The target is a SPOR domain-containing protein from Paenacidovorax monticola, possibly just one domain of the full protein. The site in play is mostly strands and their adjoining loops, with a little helix at one edge, and the binder is an antibody Fv.

Target: MQAKRYYITVGVFADGANARKVDKQLRQAKLPTQVQTVGTNKGEYTRVRAGPFRKASEARAAARRIRAMGLEAVVFQQR

Starting heavy and light chains: VH: QVQLVQSGGGVVQPGRSLKLSCLASGYIPKKAWFNWVKQRPGRGLEWIGRIKYIDGKTHYNQDFKDRFTISRDKSKNTLYLQMNSLRPEDTAVYYCAREAHHALLDWGQGTLVTVSS VL: DIQMTQSPSTLSASVGDRVTITCKASENIGIFVSWYQQKPGKAPKLLIYGADLLLTGVPSRFSGSGSGTDFTLTISSLQPDDFATYYCGQLLNARATFGQGTKVEVK

Predicted structure:
């Protein structure tokens, strides 16, 4: 598929409980979510993102909703 | 997105102090960290430290810890870098930048400090 | 401290060239590298974070790759606006460090 996809980075957490809390908030708001664990020499981190979205406008609207919950929202694009 | 507007620079004599300001506007996430970065003329980026906006917790590069203090005033939406006992090697542009997701996402325009006799 | 070793220090290139800049971390940082562009007299600008996550508004000719200790920034076809200095950086564990920079200049 050649269409661009948009995602929103919501958080990167050392504490998995905080990641799970945020993931639950996003699901309760009916936002698609992805959760990924990344290992480093400094420990494991859990990244929570919302998406995918097919249009930039959809991602921006979702990011506004996420910020209204008091959360970080950074839109990025990925092939 | 957070916009960062910097002020407070100038020319000062060695041994003097200077306080730099970084005005933040727009949405500031509760757990936002703000960083200060030094860049000497023609040189690379050197991290000074950071402050957590909501509670004022700080972390410092040890090279700066003895002379530089990071603070904030939430009522003014402003971050500060207090620089004491200034030396000629402190001549640099100083940036404030908001941290997000282990990167420096929003940058101020920079403030030039010149330390000369 | 995590050292970031960037290469090359200077790179001469022509418009249309494929440009590759590398950054090596002194320990495993997973994907937590960021890339910045800086033009003379201007603040650095974040291009890529999380190794390969391109911010909206950054041209798609920019891409990032790598994990662990070895990271790459690629410009697929250099444009006049891309002559600048590039930095990699990491912000793990309450401390930021940056590569020394790569100046991309006209050949």
């Amino acid at each position: 598929m050649q269409a661009k996809r948009y995602y929103i980075t919501v958080g990167v957490f050392a504490d998995g409980a905080n990641a799970r809390k945020v993931d639950k908030q996003l699901r309760q708001a009916k936002l698609p979510t992805q959760v990924q664990t990344v290992g480093t020499n400094k420990g494991e981190y859990t990244r929570v993102r919302a998406g995918p979205f097919r249009k930039a406008s959809e991602a921006r609207a979702a990011a506004r909703r996420i910020r209204a919950m008091g959360l970080e929202a950074v839109v990025f694009q990925q092939r | 997105q957070v916009q960062l507007v910097q002020s407070g620079g100038g020319v000062v004599q060695p041994g003097r102090s200077l306080k730099l300001s970084c005005l933040a506007s727009g949405y500031i996430p509760k757990k936002a960290w703000f960083n200060w970065v030094k860049q000497r003329p023609g040189r690379g980026l050197e991290w000074i430290g950071r402050i957590k906006y909501i509670d004022g917790k700080t972390h410092y590069n040890q090279d700066f810890k003895d002379r530089f203090t990071i603070s904030r005033d939430k009522s003014k939406n402003t971050l500060y870098l207090q620089m004491n006992s200034l030396r000629p090697e402190d001549t640099a542009v100083y940036y404030c930048a908001r941290e997000a997701h282990h990167a420096l996402l929003d940058w101020g325009q920079g403030t030039l400090v010149t330390v000369s006799s | 401290d995590i050292q970031m070793t960037q290469s090359p220090s200077t790179l001469s290139a022509s418009v249309g060239d494929r440009v590759t800049i590398t950054c090596k971390a002194s320990e495993n940082i997973g994907i937590f590298v960021s890339w910045y562009q800086q033009k003379p007299g201007k603040a650095p600008k974040l291009l890529i974070y999380g190794a390969d996550l391109l911010l909206t508004g950054v041209p798609s000719r920019f891409s990032g790759s790598g994990s662990g200790t070895d990271f790459t920034l690629t410009i697929s076809s250099l444009q006049p606006d891309d002559f600048a200095t590039y930095y990699c950086g990491q912000l793990l564990n309450a401390r930021a460090t940056f590569g020394q920079g790569t100046k991309v200049e006209v050949k």

All structures here are computed, not measured, as is every verdict on whether binding rises, falls or holds. Numbering runs sequentially along each chain. Binder residues are marked heavy or light, and each design is compared with the baseline, the best one so far.

Does light I29H, in CDR-L1, improve binding, or is it a liability?

Prediction: It's a serious liability. Isoleucine only grazes target T40, and histidine merely brushes T40, N41 and K42. Light E27 loses its salt bridge to K42, and light I2 loses touch with that lysine. The isoleucine may support the loop's shape.

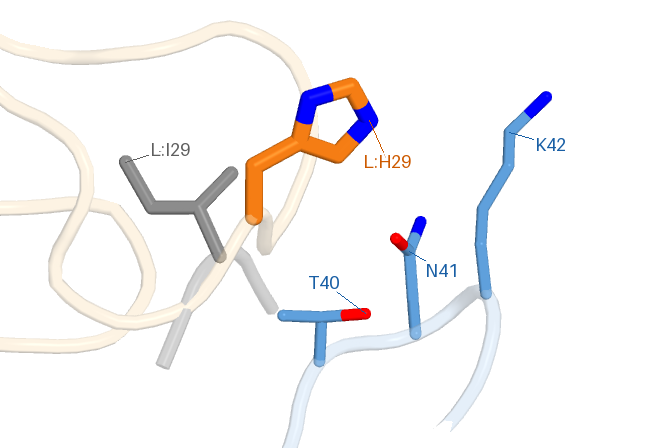
Light I29H beside target T40, N41 and K42, with the old side chain gray, the new one orange and target residues blue. Only one of the repeated predictions is pictured each time, with dashes for its possible hydrogen bonds; the discussion ignores those that don't recur across predictions.

Would you expect light I31P, in the same loop, to destabilise the complex?

Prediction: No, the complex is likely stabilised. Proline keeps isoleucine's contact with target V38, while neighbouring light F32 gains one with R47. The rigid ring may help position that phenylalanine. This becomes the baseline.

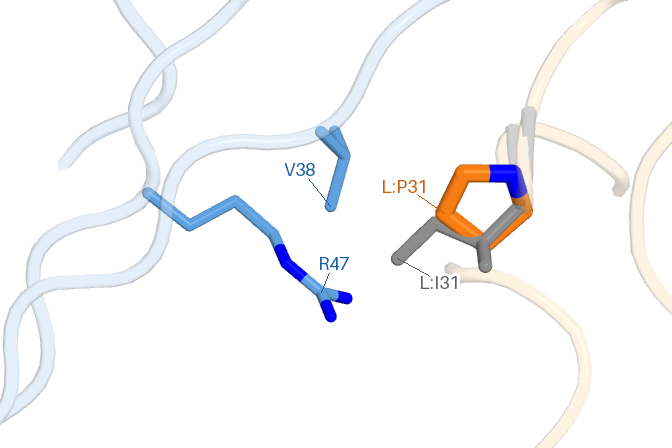
Light I31P with target V38 and R47.

How would you rate light L55G, in CDR-L2, for binding?

Prediction: Very harmful, most likely. Leucine only skims the target strand from V74 to Q77, yet with glycine the model cannot place the binder reliably. Lost bulk and added flexibility may unsettle the loop.

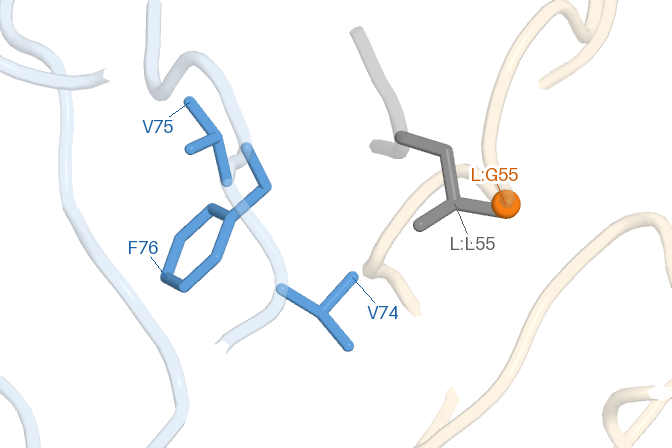
Light L55G with target V74, V75 and F76.

What does heavy A100M/light I29A do to the strength of the complex?

Prediction: Weakens it greatly. In CDR-H3, methionine presses against target E72 and V74, which alanine hardly reaches. Light A29 still just grazes T40. These contacts don't explain the drop, and either replacement could be responsible.

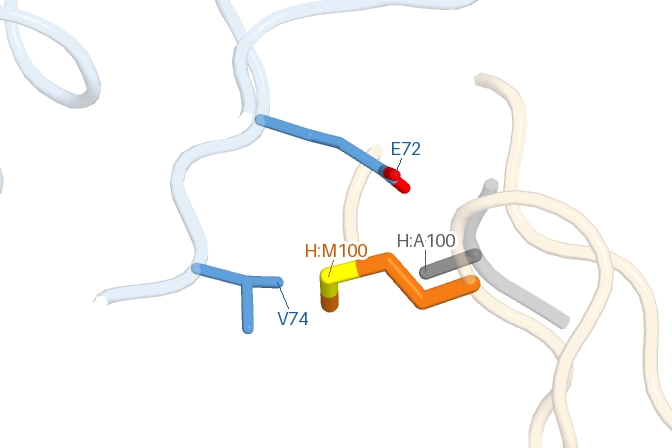
Heavy A100M with target E72 and V74.

True or false: relative to the baseline, heavy R98G/light G50A would favor binding.

Prediction: False; it would strongly disfavor binding, leaving no dependable pose. Glycine removes the CDR-H3 salt bridge to target E72, while alanine adds a methyl in CDR-L2 near R47. The lost charge pair is a plausible cause, but it is not tested alone.

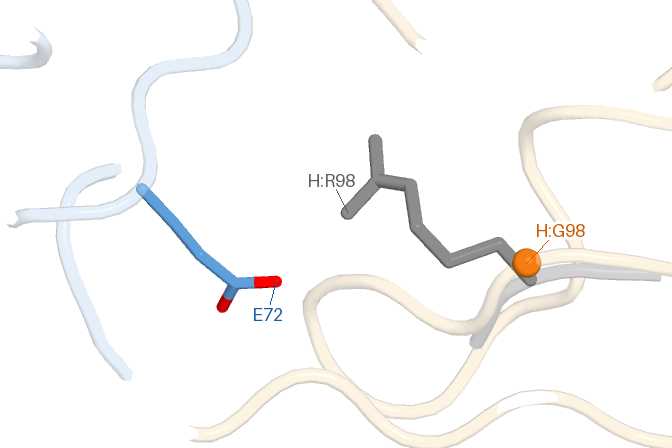
Heavy R98G with target E72.

Is light F32Y/D52I an improvement to binding, or a liability?

Prediction: A major liability, and the binder's placement becomes uncertain. Light F32 nestles among target V12, V38, T40, Y45 and R47, where an added hydroxyl might not fit. Light D52 in CDR-L2 scarcely meets Q78, but swapping its charge for a greasy branch could also matter.

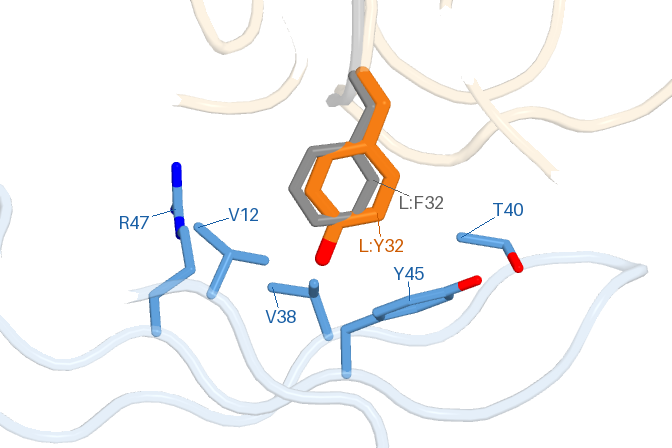
Light F32Y laid onto the baseline's pose, with target V12, V38, T40, Y45 and R47.

Would you expect light L54N, in CDR-L2, to destabilise the complex?

Prediction: No, stability likely stays about the same. This position hydrogen-bonds to target Q77 backbone to backbone, which asparagine does just as leucine did. The baseline stands.

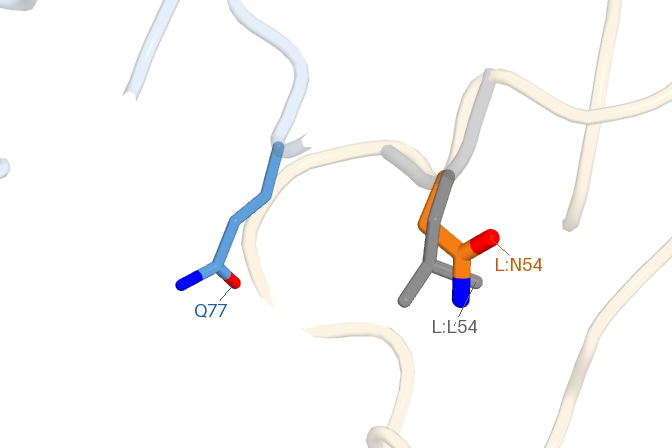
Light L54N with target Q77.

How does heavy A100K rate as a modification to binding?

Prediction: Very harmful, most likely. Lysine reaches target E72 and V74 but forms no salt bridge, and heavy H101 loses its contact with E72. Together with the methionine design, this suggests that long side chains crowd this spot.

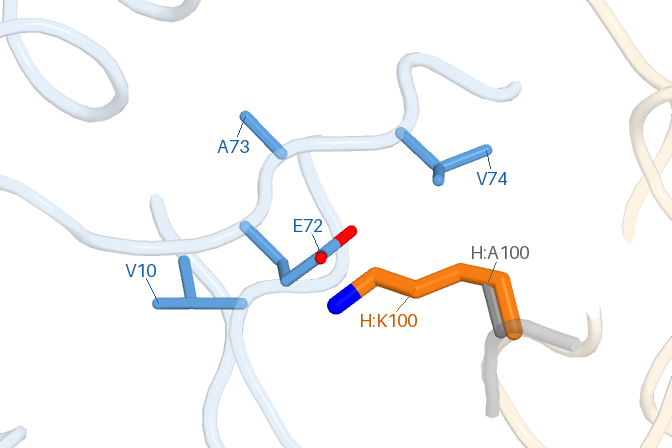
Heavy A100K with target V10, E72, A73 and V74.

What does light E27Q/L92Y do to the complex's strength?

Prediction: Weakens it sharply. Glutamine hydrogen-bonds to target N41 but gives up the K42 salt bridge. In CDR-L3, tyrosine keeps leucine's contacts and adds a hydrogen bond to T40. Meanwhile light F32 loses R47, and light T56 loses Y6 and V75. The new hydrogen bonds apparently cannot offset the losses.

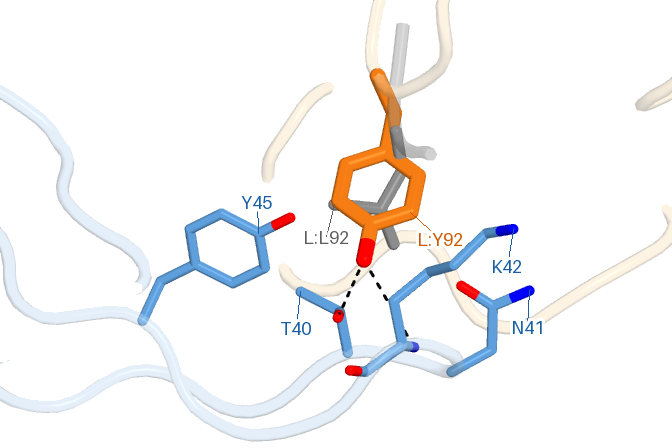
Light L92Y with target T40, N41, K42 and Y45.

True or false: light P31A/G50V would favor binding over the baseline.

Prediction: False; it would heavily disfavor binding, and no convincing pose emerges. Alanine removes the proline ring resting on target V38, and valine adds bulk near R47. Both designs that enlarge light G50 lose their pose, hinting at tight space, though each carries another replacement.

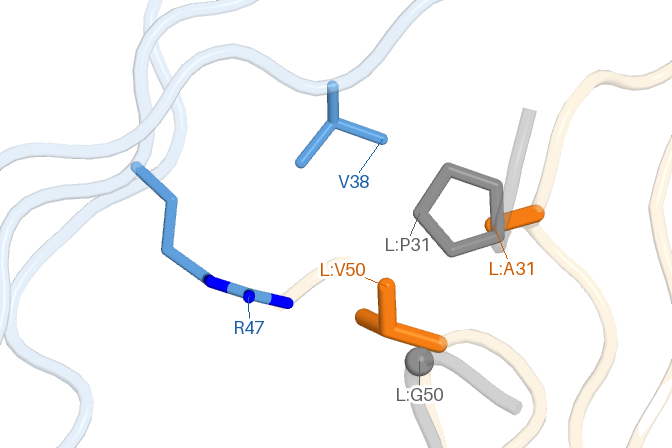
Light P31A/G50V with target V38 and R47.

Does light F32A/L92P help binding, or is it a liability?

Prediction: It's a severe liability, with no trustworthy docking. Both original side chains lie against target T40 and Y45. Alanine strips away the aromatic ring and proline constrains the CDR-L3 backbone, so the pair probably dismantles a shared patch.

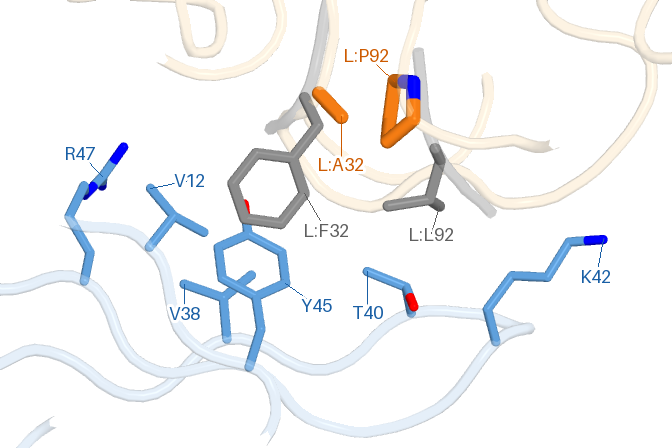
Light F32A/L92P with target V12, V38, T40, K42, Y45 and R47.

Would you expect heavy Y27Q, in CDR-H1, to destabilise the complex?

Prediction: No, stability is likely little changed. Tyrosine leans on R67 in the target's helix, while glutamine finds no lasting partner. This edge contact seems dispensable, and the baseline stays.

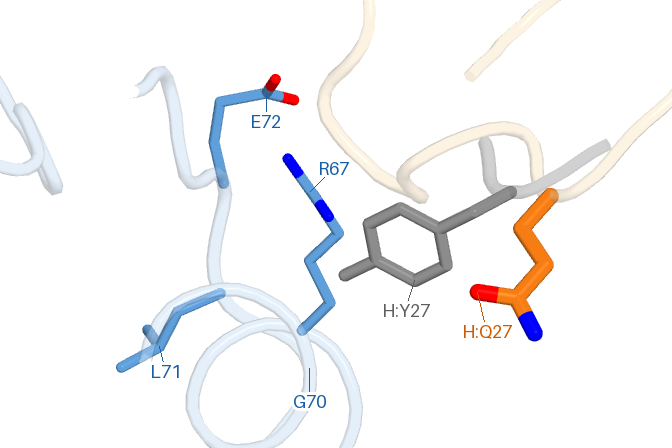
Heavy Y27Q with target R67, G70, L71 and E72.

How would you rate heavy P29V/light N93D for binding?

Prediction: Beneficial, most likely. In CDR-H1, valine settles against target E72, which proline only brushed. In CDR-L3, aspartate keeps asparagine's contact with K42 and brings a complementary negative charge. Either could supply the gain, and both enter the baseline.

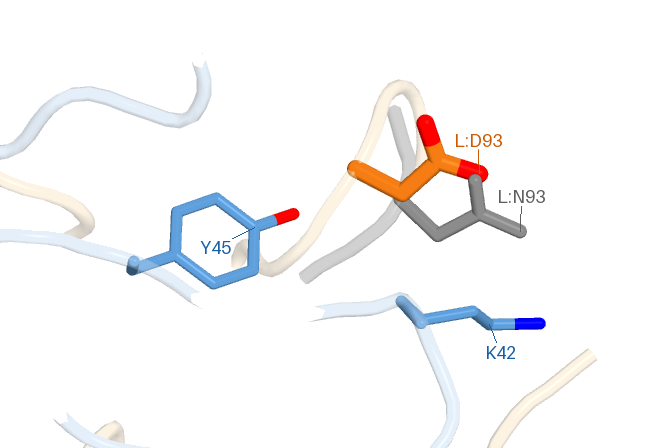
Light N93D with target K42 and Y45.

What does heavy Y27A/light L54H do to the strength of the complex?

Prediction: Nothing notable. Alanine gives up tyrosine's contact with target R67, which in this baseline includes a hydrogen bond to its backbone. Histidine preserves the backbone bond to Q77 and also touches R79. Both positions again look tolerant, and neither replacement is kept.

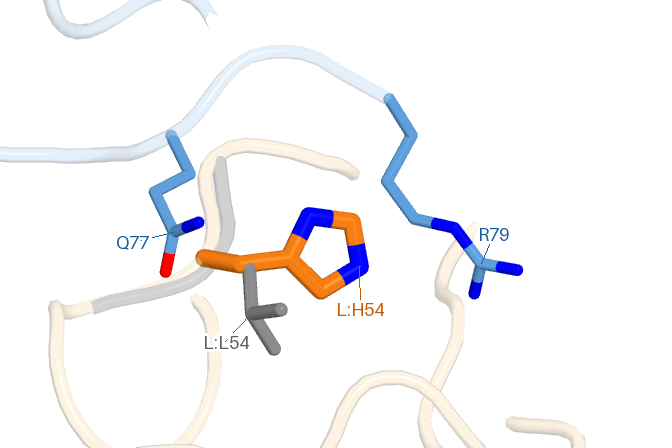
Light L54H with target Q77 and R79.

True or false: relative to the baseline, heavy A100V/H101F would favor binding.

Prediction: True. Valine keeps the contact with target E72. Phenylalanine forfeits histidine's hydrogen bond to the T9 backbone but covers the same stretch from T9 to V12, plus E72 and V74. A nonpolar ring may suit this largely hydrophobic surface, though the credit cannot be divided. Heavy Y27 and light E27 also gain hydrogen bonds, to L71 and N41 respectively. The pair is carried forward.

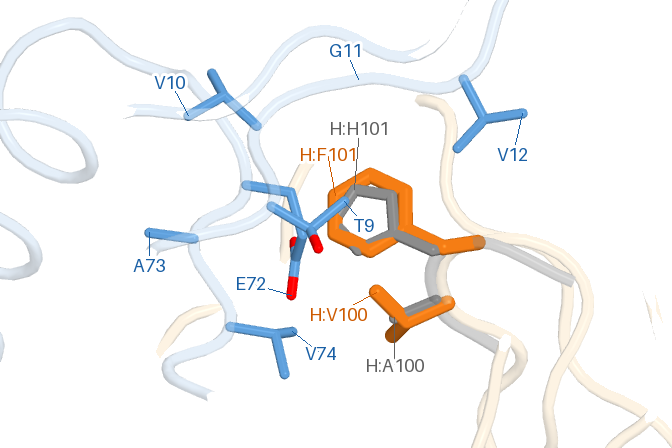
Heavy A100V/H101F with target T9, V10, G11, V12, E72, A73 and V74.

Does heavy Y27L/F101P improve binding, or is it a liability?

Prediction: It's a liability. Leucine still touches target R67 but loses tyrosine's hydrogen bonds to the R67 and L71 backbone. Proline no longer reaches V10 or V74. Since heavy Y27 has tolerated other replacements, losing the phenylalanine is the likelier cause.

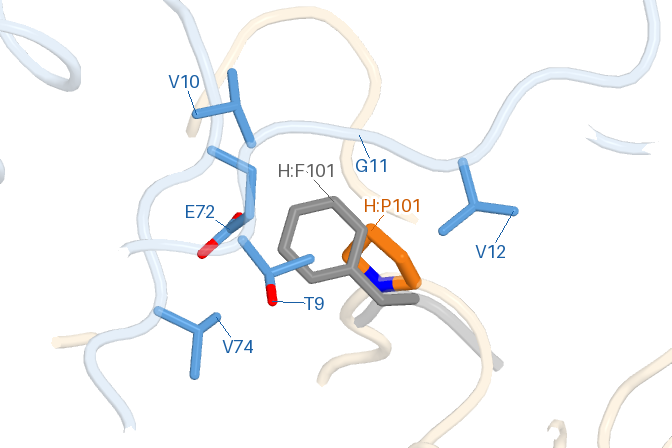
Heavy F101P with target T9, V10, G11, V12, E72 and V74.

Would you expect heavy H102Y/light D93W to destabilise the complex?

Prediction: No, stability likely holds about level. In CDR-H3, tyrosine keeps target V12 and adds Y45. Tryptophan lies against T40 and K42 and hydrogen-bonds to Y45. However, the K42 salt bridges that light D93 and E27 make in the baseline both disappear. Added surface may roughly balance lost charge pairing, and the baseline is unchanged.

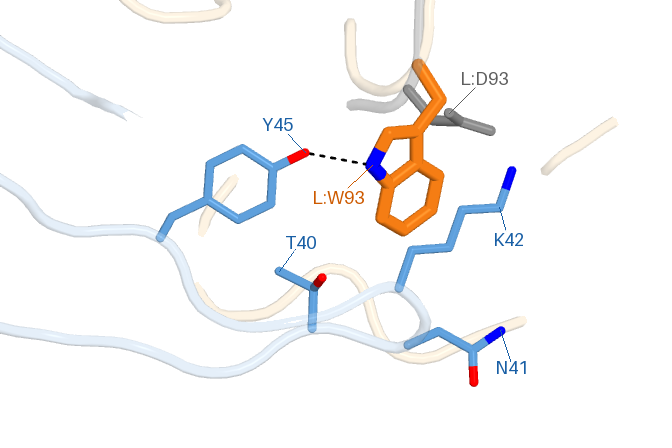
Light D93W with target T40, N41, K42 and Y45.

The best design overall combines heavy P29V/A100V/H101F with light I31P/N93D. It is predicted to bind far better than the start, with a confidently modelled interface.

Final heavy and light chains: VH: QVQLVQSGGGVVQPGRSLKLSCLASGYIVKKAWFNWVKQRPGRGLEWIGRIKYIDGKTHYNQDFKDRFTISRDKSKNTLYLQMNSLRPEDTAVYYCAREVFHALLDWGQGTLVTVSS VL: DIQMTQSPSTLSASVGDRVTITCKASENIGPFVSWYQQKPGKAPKLLIYGADLLLTGVPSRFSGSGSGTDFTLTISSLQPDDFATYYCGQLLDARATFGQGTKVEVK

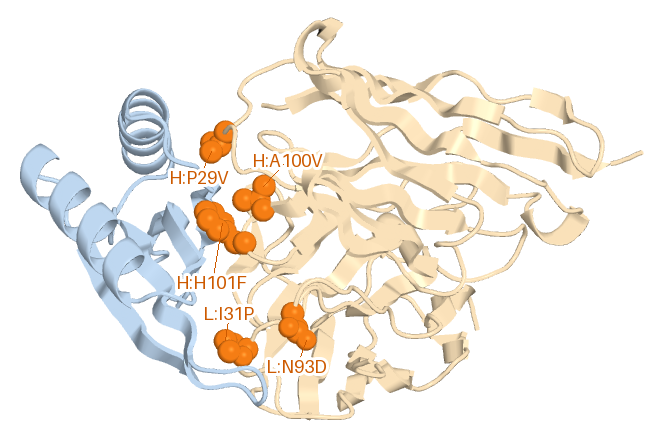
The whole final complex, with the target pale blue, the binder pale orange and side chains that differ from the start as orange spheres.

So what does this target want? The predictions favor a nonpolar aromatic at heavy 101, spread over target T9 to V12 and V74, with a compact neighbour such as valine at heavy 100. Around target E72, they favor keeping heavy R98 for its salt bridge, alongside heavy V29. On the light chain, they favor a rigid P31 against target V38, with F32 and L92 covering T40 and Y45. Acidic light E27 and D93 complement target K42, though a design with tryptophan at light 93 does about as well. Many of these preferences come from paired replacements, so individual contributions remain uncertain.

Along the target strand from V74 to Q77, light Y49, L53 and T56 provide packing, and light 54 supplies a backbone hydrogen bond with freedom in its side chain. Heavy 27 is similarly forgiving. The predictions argue against long side chains at heavy 100, proline at heavy 101 and, more tentatively, added bulk at light G50. They also favor leaving light I29 and L55 alone: both hardly meet the target, yet replacing either is predicted to cost a great deal of binding.